# An antibody against a YdeI/OmpD-like protein

An asparagine in a loop near the N-terminus marks this site on the bacteriocin resistance YdeI/OmpD-like protein, where both chains of an antibody Fv meet it.

Target sequence, possibly a single domain: MPSKNISEGVVHRLPNDLRKTLLADENTLELWENITPLARNEWICWVEDAKREDTRLKRINRVSSDLKAGKRRPCCWPGCPHRKK

Starting Fv: VH: DVQLQESGPSLVKPSQTLSLTCSVTGDSNTRRAWSWIRKFPGNRLEYMGYVSYYGRTAYNPSLKSRISITRDTSKNQYYLDLNSVTTEDTATYYCANRLGRYWGQGTLVTVSA VL: DIVLTQSPATLSVTPGNSVSLSCRASQSVDDELHWYQQKSHESPRLLIKAANQRESGIPSRFSGSGSGTDFTLSINSVETEDFGMYFCQQVLEIPLTFGGGTKLEIK

Modelled complex:
Amino acid sequence: MPSKNISEGVVHRLPNDLRKTLLADENTLELWENITPLARNEWICWVEDAKREDTRLKRINRVSSDLKAGKRRPCCWPGCPHRKK
Amino acid sequence: DVQLQESGPSLVKPSQTLSLTCSVTGDSNTRRAWSWIRKFPGNRLEYMGYVSYYGRTAYNPSLKSRISITRDTSKNQYYLDLNSVTTEDTATYYCANRLGRYWGQGTLVTVSA
Amino acid sequence: DIVLTQSPATLSVTPGNSVSLSCRASQSVDDELHWYQQKSHESPRLLIKAANQRESGIPSRFSGSGSGTDFTLSINSVETEDFGMYFCQQVLEIPLTFGGGTKLEIK
């Protein structure tokens, strides 16, 4: 089973726009690789939950800034509805 | 400003372990992953694997039983061990950062009886 | 493993002319493809990342295009310092395979 170069979520694949943002900064990329698969799944699901493109872009930017601030999951979000219980 | 230098033996006997060091200087970035890549005679490049700042590794599956990439972040050094070498492991070995912007000059390792 | 096929194997060009180098993947790699230059006795030099993003310090005569399985590196008005080997690398799936290279040489 082939492994992706950049780690993804549990049920969510890493979308191309978020992937490019992670690749733009090695520090952000290392932080992304150091969180759990479940945490990555939450970030991806949160980004994809945006209905408007401008909200999506804001969330993508916040993934980077929040990871650098030491946050491992999106703040104040009820969690991904797609993960198994 | 960032400089990478590979070091280690230039000749290794078959069945032995090939061990190389990548020394990094002039790097102000606090977190990077470092890769090993080799170039065979005939200009074929092969990605070997990387080690992250936090110690995670990813290896080429064709090498997975023989390869180990480790690090010492306090010395800013990154190590390649390749076990049970054969003449087919003769190559120029490079270290590079994971994203491929910085490369060492390369070191030729010949595997010969 | 994703196989990258570069063509042509050798490309002869007179300085001042423009060239295109091809890289084809055995399956889609989206835009996760890098281009490197390697001159004799030097290490590889990253030219283009993510199919079309020129790396800092790379002359504007270099450009990349394509997505999916078909990718092109273009060199506008080749200069004498451009001669050497060019490699593509897919960075979507491990192992991060390289193409076999194209040698750019003086005509």
């Amino acid at each position: 089973m082939p492994s992706k170069n950049i780690s993804e979520g549990v049920v969510h694949r890493l979308p191309n726009d978020l992937r490019k943002t992670l690749l733009a900064d090695e520090n952000t990329l290392e932080l992304w690789e150091n969180i759990t698969p479940l945490a990555r799944n939450e970030w991806i699901c949160w980004v994809e939950d945006a209905k408007r493109e401008d909200t999506r872009l804001k969330r993508i930017n916040r993934v980077s800034s929040d990871l650098k601030a030491g946050k491992r999951r999106p703040c104040c979000w009820p969690g991904c509805p797609h993960r198994k219980k | 400003d960032v400089q990478l230098q590979e070091s280690g033996p230039s000749l290794v006997k078959p069945s032995q372990t090939l061990s190389l060091t990548c020394s990094v200087t002039g790097d102000s970035n606090t977190r990077r992953a470092w890769s090993w890549i080799r170039k065979f005679p005939g200009n074929r490049l092969e990605y070997m694997g990387y080690v992250s700042y936090y110690g995670r590794t990813a290896y080429n599956p064709s090498l997975k039983s023989r390869i180990s990439i480790t690090r010492d972040t306090s010395k800013n050094q990154y190590y390649l061990d390749l076990n049970s070498v054969t003449t087919e492991d003769t190559a120029t070995y490079y270290c590079a950062n994971r994203l491929g912007r910085y490369w060492g000059q390369g070191t030729l390792v010949t595997v010969s009886a | 493993d994703i196989v990258l096929t570069q063509s042509p194997a050798t490309l002869s060009v007179t300085p001042g002319n423009s060239v295109s180098l091809s890289c084809r993947a055995s399956q889609s790699v989206d835009d996760e493809l890098h281009w490197y230059q390697q001159k004799s006795h030097e290490s590889p030099r990253l030219l283009i990342k993510a199919a079309n993003q020129r790396e800092s310090g790379i002359p504007s005569r270099f450009s990349g295009s394509g997505s999916g399985t078909d990718f092109t590196l273009s060199i506008n008005s080749v200069e004498t310092e451009d001669f050497g080997m060019y490699f593509c690398q897919q960075v979507l799936e491990i192992p991060l395979t390289f193409g076999g290279g194209t040698k750019l040489e003086i005509k």

Every structure and outcome here comes from computation, with a prediction rather than an experiment deciding each verdict. Numbering runs sequentially along each chain. Antibody residues are marked heavy or light, and all others belong to the target.

That asparagine, Asn5, lies against light CDR3. Along the target's helices, the heavy chain faces acidic Glu26, Glu30 and Glu33, while light CDR1 faces basic Arg19 and Lys20. Each trial is compared with the parent, the best design so far.

## Heavy CDR3 and the loops around it

Q: What do heavy R98W and light L92D do?

A: They are predicted to be very harmful. Heavy Arg98, in CDR3, links loop and helix: it hydrogen-bonds to the Asn5 backbone, rests on Leu29 and forms salt bridges with Glu30 and Glu33. Light Leu92 bonds to Asn5 backbone to backbone. The variant has no reliable placement, so its contacts are unknown. Losing the arginine's charge is a plausible cause, though the new aspartate may contribute.

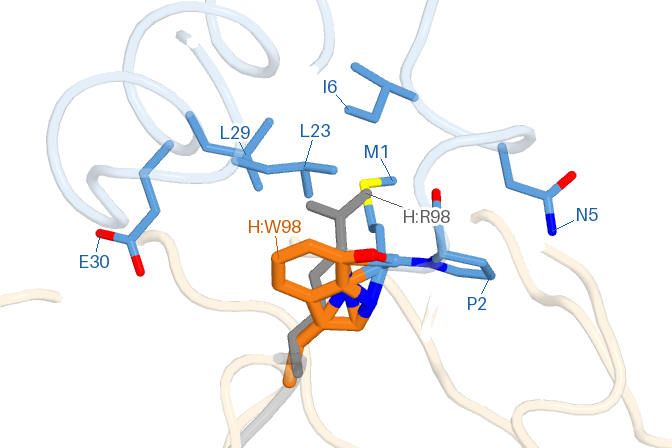
Heavy R98W near Asn5, Leu29 and Glu30, with the old side chain gray, the new one orange and target residues blue. Each close-up shows one of several predicted models, with close polar atoms joined by dashes; some don't hold up in repeat predictions, and the text doesn't count them.

Q: How does heavy R98F with light V91T fare?

A: It ranks far lower, and the model cannot settle on a complex. Phenylalanine cannot replace heavy Arg98's salt bridges. Light Val91 bonds to Asn5 through its backbone, which threonine could also do, so suspicion falls mainly on the heavy substitution.

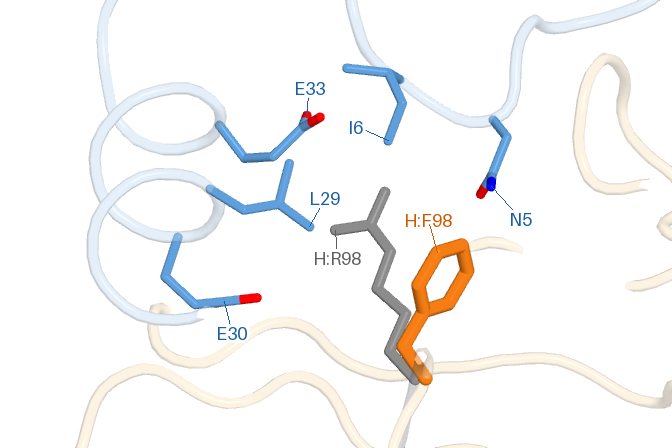
Heavy R98F, overlaid on the parent's pose, near Asn5, Glu30 and Glu33.

Q: What about heavy Y54R and light L92I?

A: They are predicted to be harmless, with no clear gain, so the parent stays. In CDR2, heavy Tyr54 lies against Glu30 and Asn34, whereas arginine keeps only Asn34. Light Ile92 preserves the backbone bond to Asn5. Light Asp30 gains a salt bridge to Arg19, perhaps offsetting losses that include heavy Arg98's bridge to Glu33.

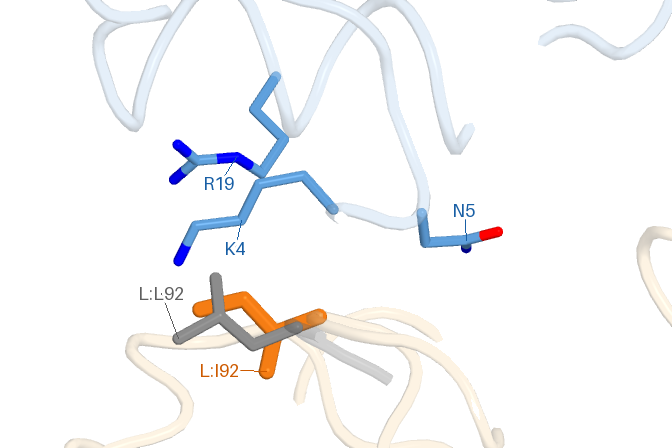
Light L92I beside Lys4, Asn5 and Arg19.

Q: What follows from heavy R98V/L99I?

A: The variant is far less likely to bind, by the model, and has no dependable pose. Valine lacks arginine's reach and charge, while isoleucine reshapes the side chain that rested on Leu23 and Glu26. Either could upset the fit of heavy CDR3.

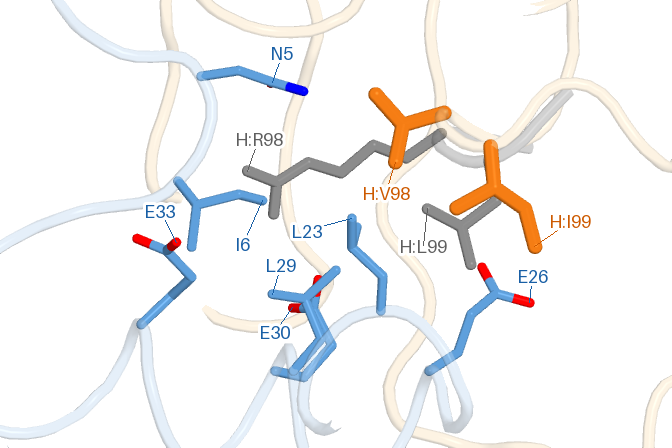
Heavy R98V/L99I, overlaid on the parent's pose, near Leu23, Glu26 and Glu30.

## The heavy-chain side of the site

Q: How does the design respond to heavy R31N/Y54K?

A: The predicted effect is neutral. Heavy Arg31, in CDR1, hydrogen-bonds to Asn27 and leans on Glu30, whereas asparagine only grazes them. Heavy Lys54 keeps Asn34 but leaves Glu30. Heavy Asn29 picks up a bond to Asn27 and light Asp31 a salt bridge to Arg19, which may compensate.

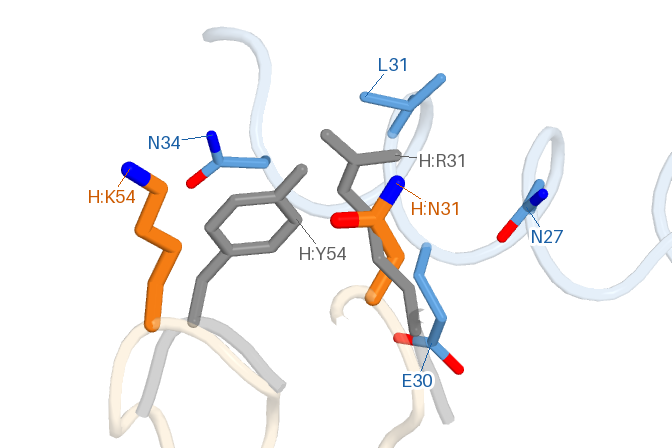
Heavy R31N/Y54K beside Asn27, Glu30, Leu31 and Asn34.

Q: And heavy A33V/L99Y?

A: These are expected to hurt badly, and no credible complex emerges. Heavy Ala33 sits at the edge of contact with Glu26 and Glu30, and heavy Leu99 fits against Leu23 and Glu26. Both replacements are larger, so crowding against the helix is one possible explanation.

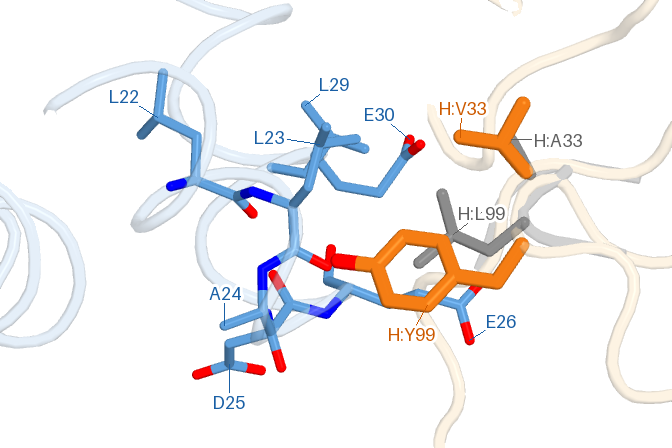
Heavy A33V/L99Y, overlaid on the parent's pose, near Leu23, Glu26 and Glu30.

Q: What happens with heavy A33N and light L96S?

A: The design ranks much lower and cannot be placed with confidence. Asparagine adds polar bulk near Glu26 and Glu30, while serine shortens the light CDR3 side chain that supported Asn5. Both tested replacements of heavy Ala33 are larger and accompany steep drops, suggesting limited room, but neither is tried alone.

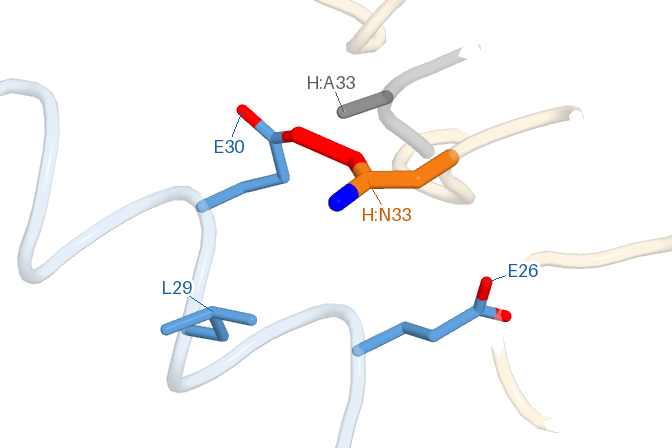
Heavy A33N near Glu26, Leu29 and Glu30.

Q: Where does heavy N97L/L99R land?

A: Its predicted effect is strongly negative, leaving the binding arrangement uncertain. Heavy Asn97 hydrogen-bonds to Glu26, which a leucine side chain cannot do. Arginine at heavy 99 might seem suited to that glutamate, but it also replaces a hydrophobic partner for Leu23.

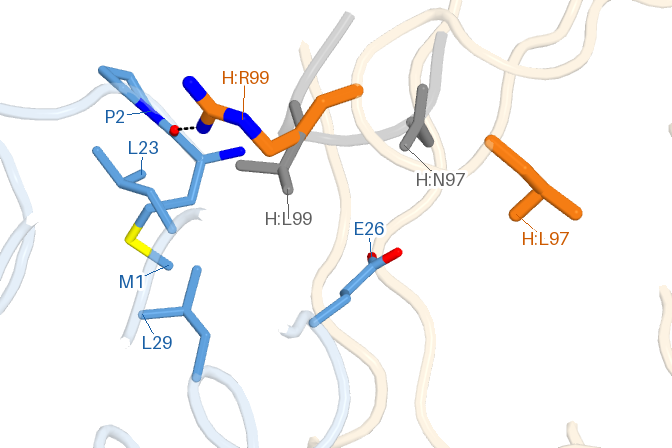
Heavy N97L/L99R near Leu23, Glu26 and Leu29.

Q: What comes of heavy R31S with light V91I?

A: The pair ranks level with the parent, which is kept. Serine gives up heavy Arg31's bond to Asn27 and hardly reaches Glu30, while light Ile91 retains the backbone bond to Asn5. Light Asp30 gains a bridge to Arg19 as heavy Tyr53 loses its bond to Glu30. The arginine at heavy 31 appears dispensable.

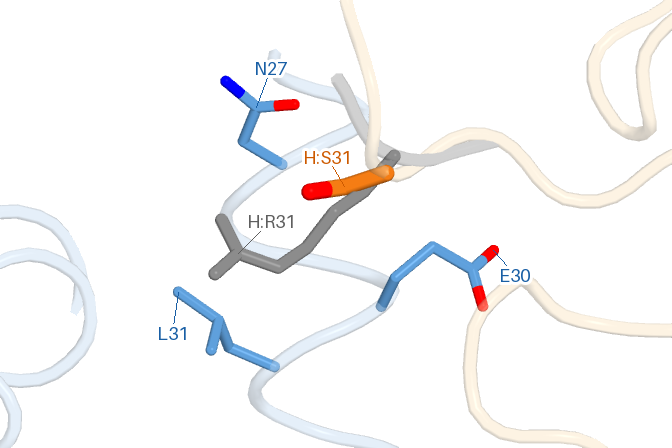
Heavy R31S near Asn27, Glu30 and Leu31.

## Heavy CDR2 and light CDR3

Q: What is the effect of heavy Y54F and light V91A?

A: They are predicted to be helpful, and the variant becomes the parent. Without the hydroxyl, heavy Phe54 keeps Glu30 and Asn34 and adds Leu31, a natural partner for a nonpolar ring. Light Ala91 still bonds to Asn5 through its backbone. Heavy Arg31 also gains a backbone bond to Asn27, and light Ile94 reaches Lys4. Better packing is a likely reason, though neither substitution can take sole credit.

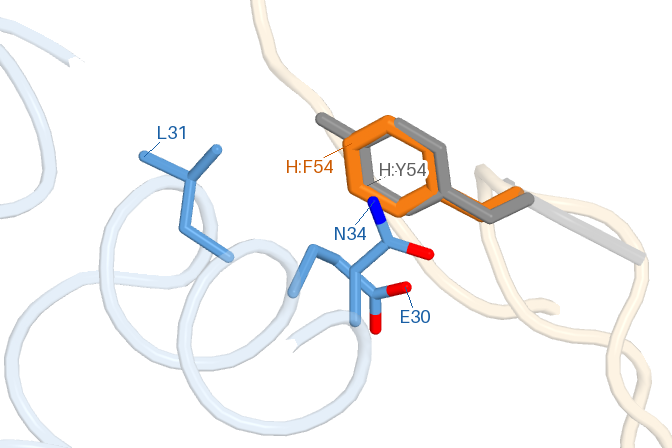
Heavy Y54F beside Glu30, Leu31 and Asn34.

Q: How does light E93Y/I94L compare?

A: It is more likely to bind, by the model, and both substitutions carry forward. Light Glu93 touched Pro2 and formed a salt bridge with Lys4, whereas tyrosine lies against both. Light Leu94 keeps the backbone bond to Ser3 and contact with Lys4 and Asn5, though it no longer presses on Ser3. Light Leu92 now meets Lys4 too. Covering the proline ring and lysine's hydrocarbon stem may be worth more than an exposed charge pair.

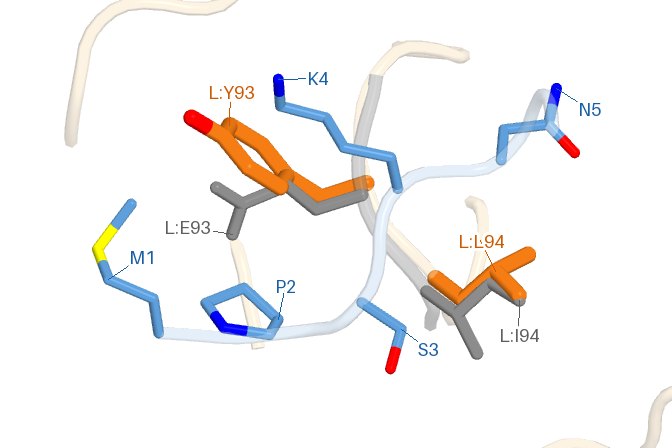
Light E93Y/I94L along Pro2, Ser3, Lys4 and Asn5.

Q: What about light Y93I/L96K?

A: The predicted effect is negligible, and the parent stays. Light Ile93 keeps Lys4 but loses Pro2, and light Lys96 only brushes Asn5, where leucine made firm contact. Heavy Arg98 loses a bond to Asn5, while light Leu94 settles against Ser3. An aromatic ring at light 93 therefore seems optional.

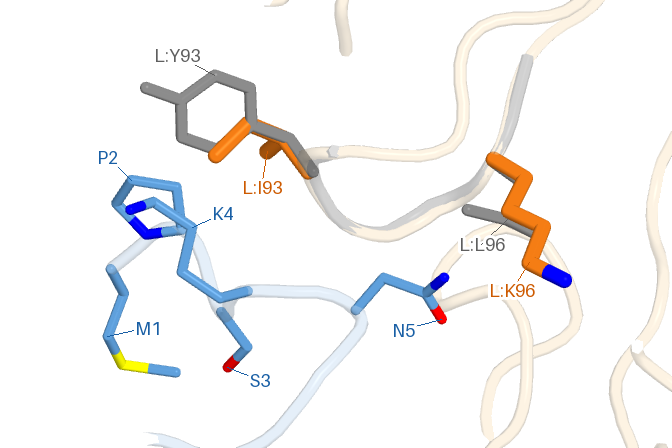
Light Y93I/L96K near Pro2, Lys4 and Asn5.

Q: What do heavy R56K and light L92W bring?

A: They are expected to help, and this design becomes the parent. Light Trp92 keeps leucine's contact with Lys4 and backbone bond to Asn5, and extends to Arg19. A broad indole ring suits the long, positively charged side chains of lysine and arginine. Heavy 56 stays peripheral: arginine skims Glu33, and lysine skims Glu33 and Asn34. Tryptophan is thus the likelier contributor, although it is not tested alone.

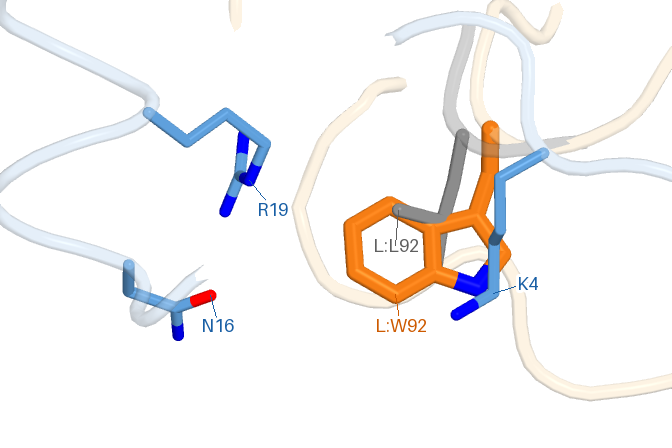
Light L92W beside Lys4, Asn16 and Arg19.

## The CDR3 and CDR1 loops

Q: How does heavy R98E/L99V fare?

A: It is predicted to be severely harmful, with no trustworthy pose. In this parent, heavy Arg98 bonds to Asn5 and pairs with Glu30, so glutamate would put like charges together. Valine also shortens the side chain resting on Glu26. Every tested replacement of heavy Arg98 removes its positive charge and accompanies a large drop, though always alongside another substitution.

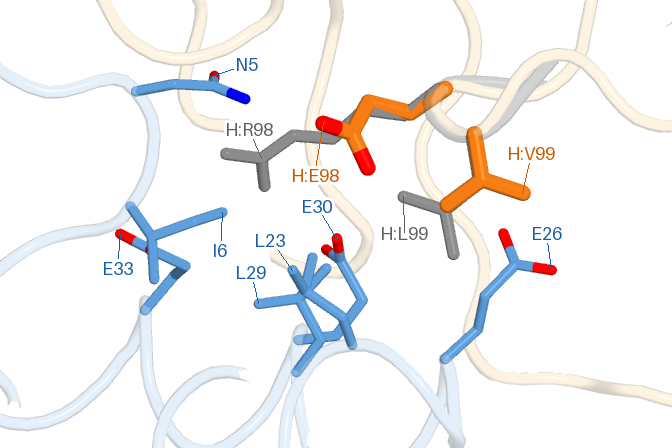
Heavy R98E/L99V, overlaid on the parent's pose, near Asn5, Glu26 and Glu30.

Q: What happens with heavy N97L and light D31N?

A: They are expected to hurt considerably. Heavy Leu97 touches Glu26 but loses asparagine's hydrogen bond. Light Asp31 formed salt bridges with Arg19 and Lys20, whereas neutral asparagine scarcely reaches Lys20. Heavy Leu99 gains contact with Leu29, but this apparently cannot make up for the lost polar pairings.

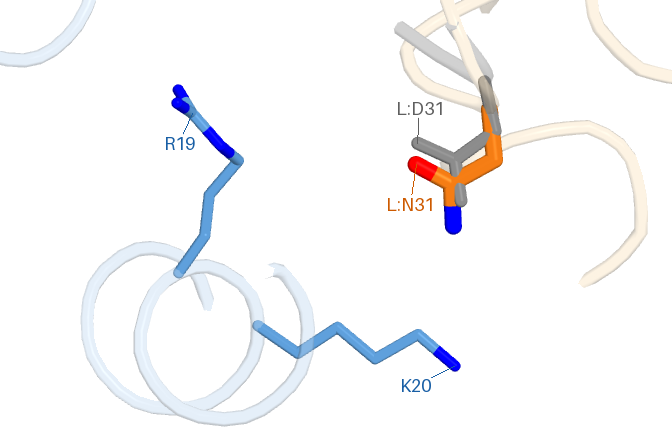
Light D31N near Arg19 and Lys20.

Q: And heavy R31Y with light L96F?

A: The variant ranks far lower. Heavy Tyr31 retains the backbone bond to Asn27 and contact with Asn27, Glu30 and Leu31, and light Phe96 still meets Asn5. Heavy Asn29 gains a bond to Asn27, while heavy Tyr53 loses packing against Glu30 and light Leu94 against Asn5. The rings may displace their neighbours, but these modest changes do not explain so large a drop.

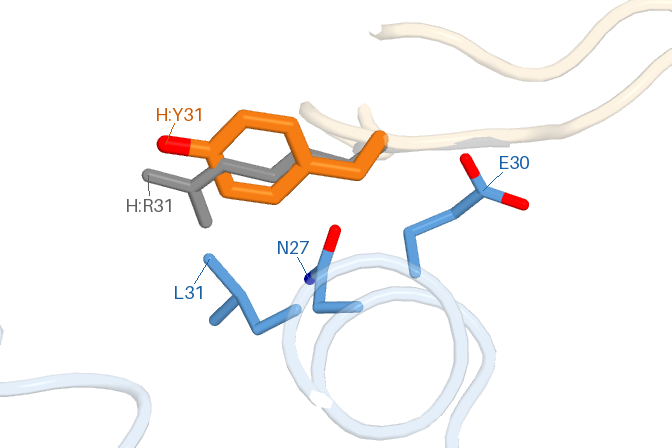
Heavy R31Y beside Asn27, Glu30 and Leu31.

## What the target wants

The best design carries heavy Y54F/R56K and light V91A/L92W/E93Y/I94L. It ranks far higher than the start, and its interface is predicted with confidence.

Final Fv: VH: DVQLQESGPSLVKPSQTLSLTCSVTGDSNTRRAWSWIRKFPGNRLEYMGYVSYFGKTAYNPSLKSRISITRDTSKNQYYLDLNSVTTEDTATYYCANRLGRYWGQGTLVTVSA VL: DIVLTQSPATLSVTPGNSVSLSCRASQSVDDELHWYQQKSHESPRLLIKAANQRESGIPSRFSGSGSGTDFTLSINSVETEDFGMYFCQQAWYLPLTFGGGTKLEIK

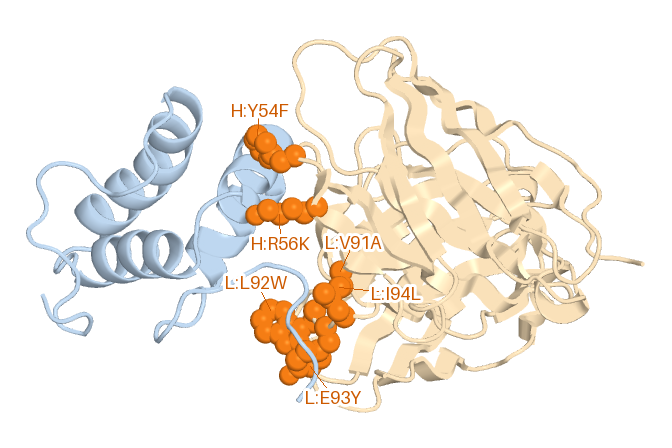
The final complex, with the target pale blue, the antibody pale orange and side chains that differ from the start as orange spheres.

The predictions favor matching charges along the helices. Heavy Arg98 links Glu30 to Asn5, heavy Arg32 and Asn97 engage Glu26, and light Asp30, Asp31 and Glu32 meet Arg19, with light Asp31 also reaching Lys20.

Around the N-terminal loop, they favor backbone hydrogen bonds from light 91, 92 and 94 to Asn5 and Ser3, supported by nonpolar packing. The best combination has alanine at light 91, tryptophan at light 92 against Lys4 and Arg19, tyrosine or isoleucine at light 93 and leucine at light 94. On the heavy side, phenylalanine at 54 covers Leu31, and position 31 tolerates small polar residues.

The predictions argue against replacing heavy Arg98, Asn97 or Leu99, enlarging heavy Ala33, neutralizing light Asp31, or combining aromatic rings at heavy 31 and light 96. Because substitutions come in pairs, each warning about a single position remains an inference.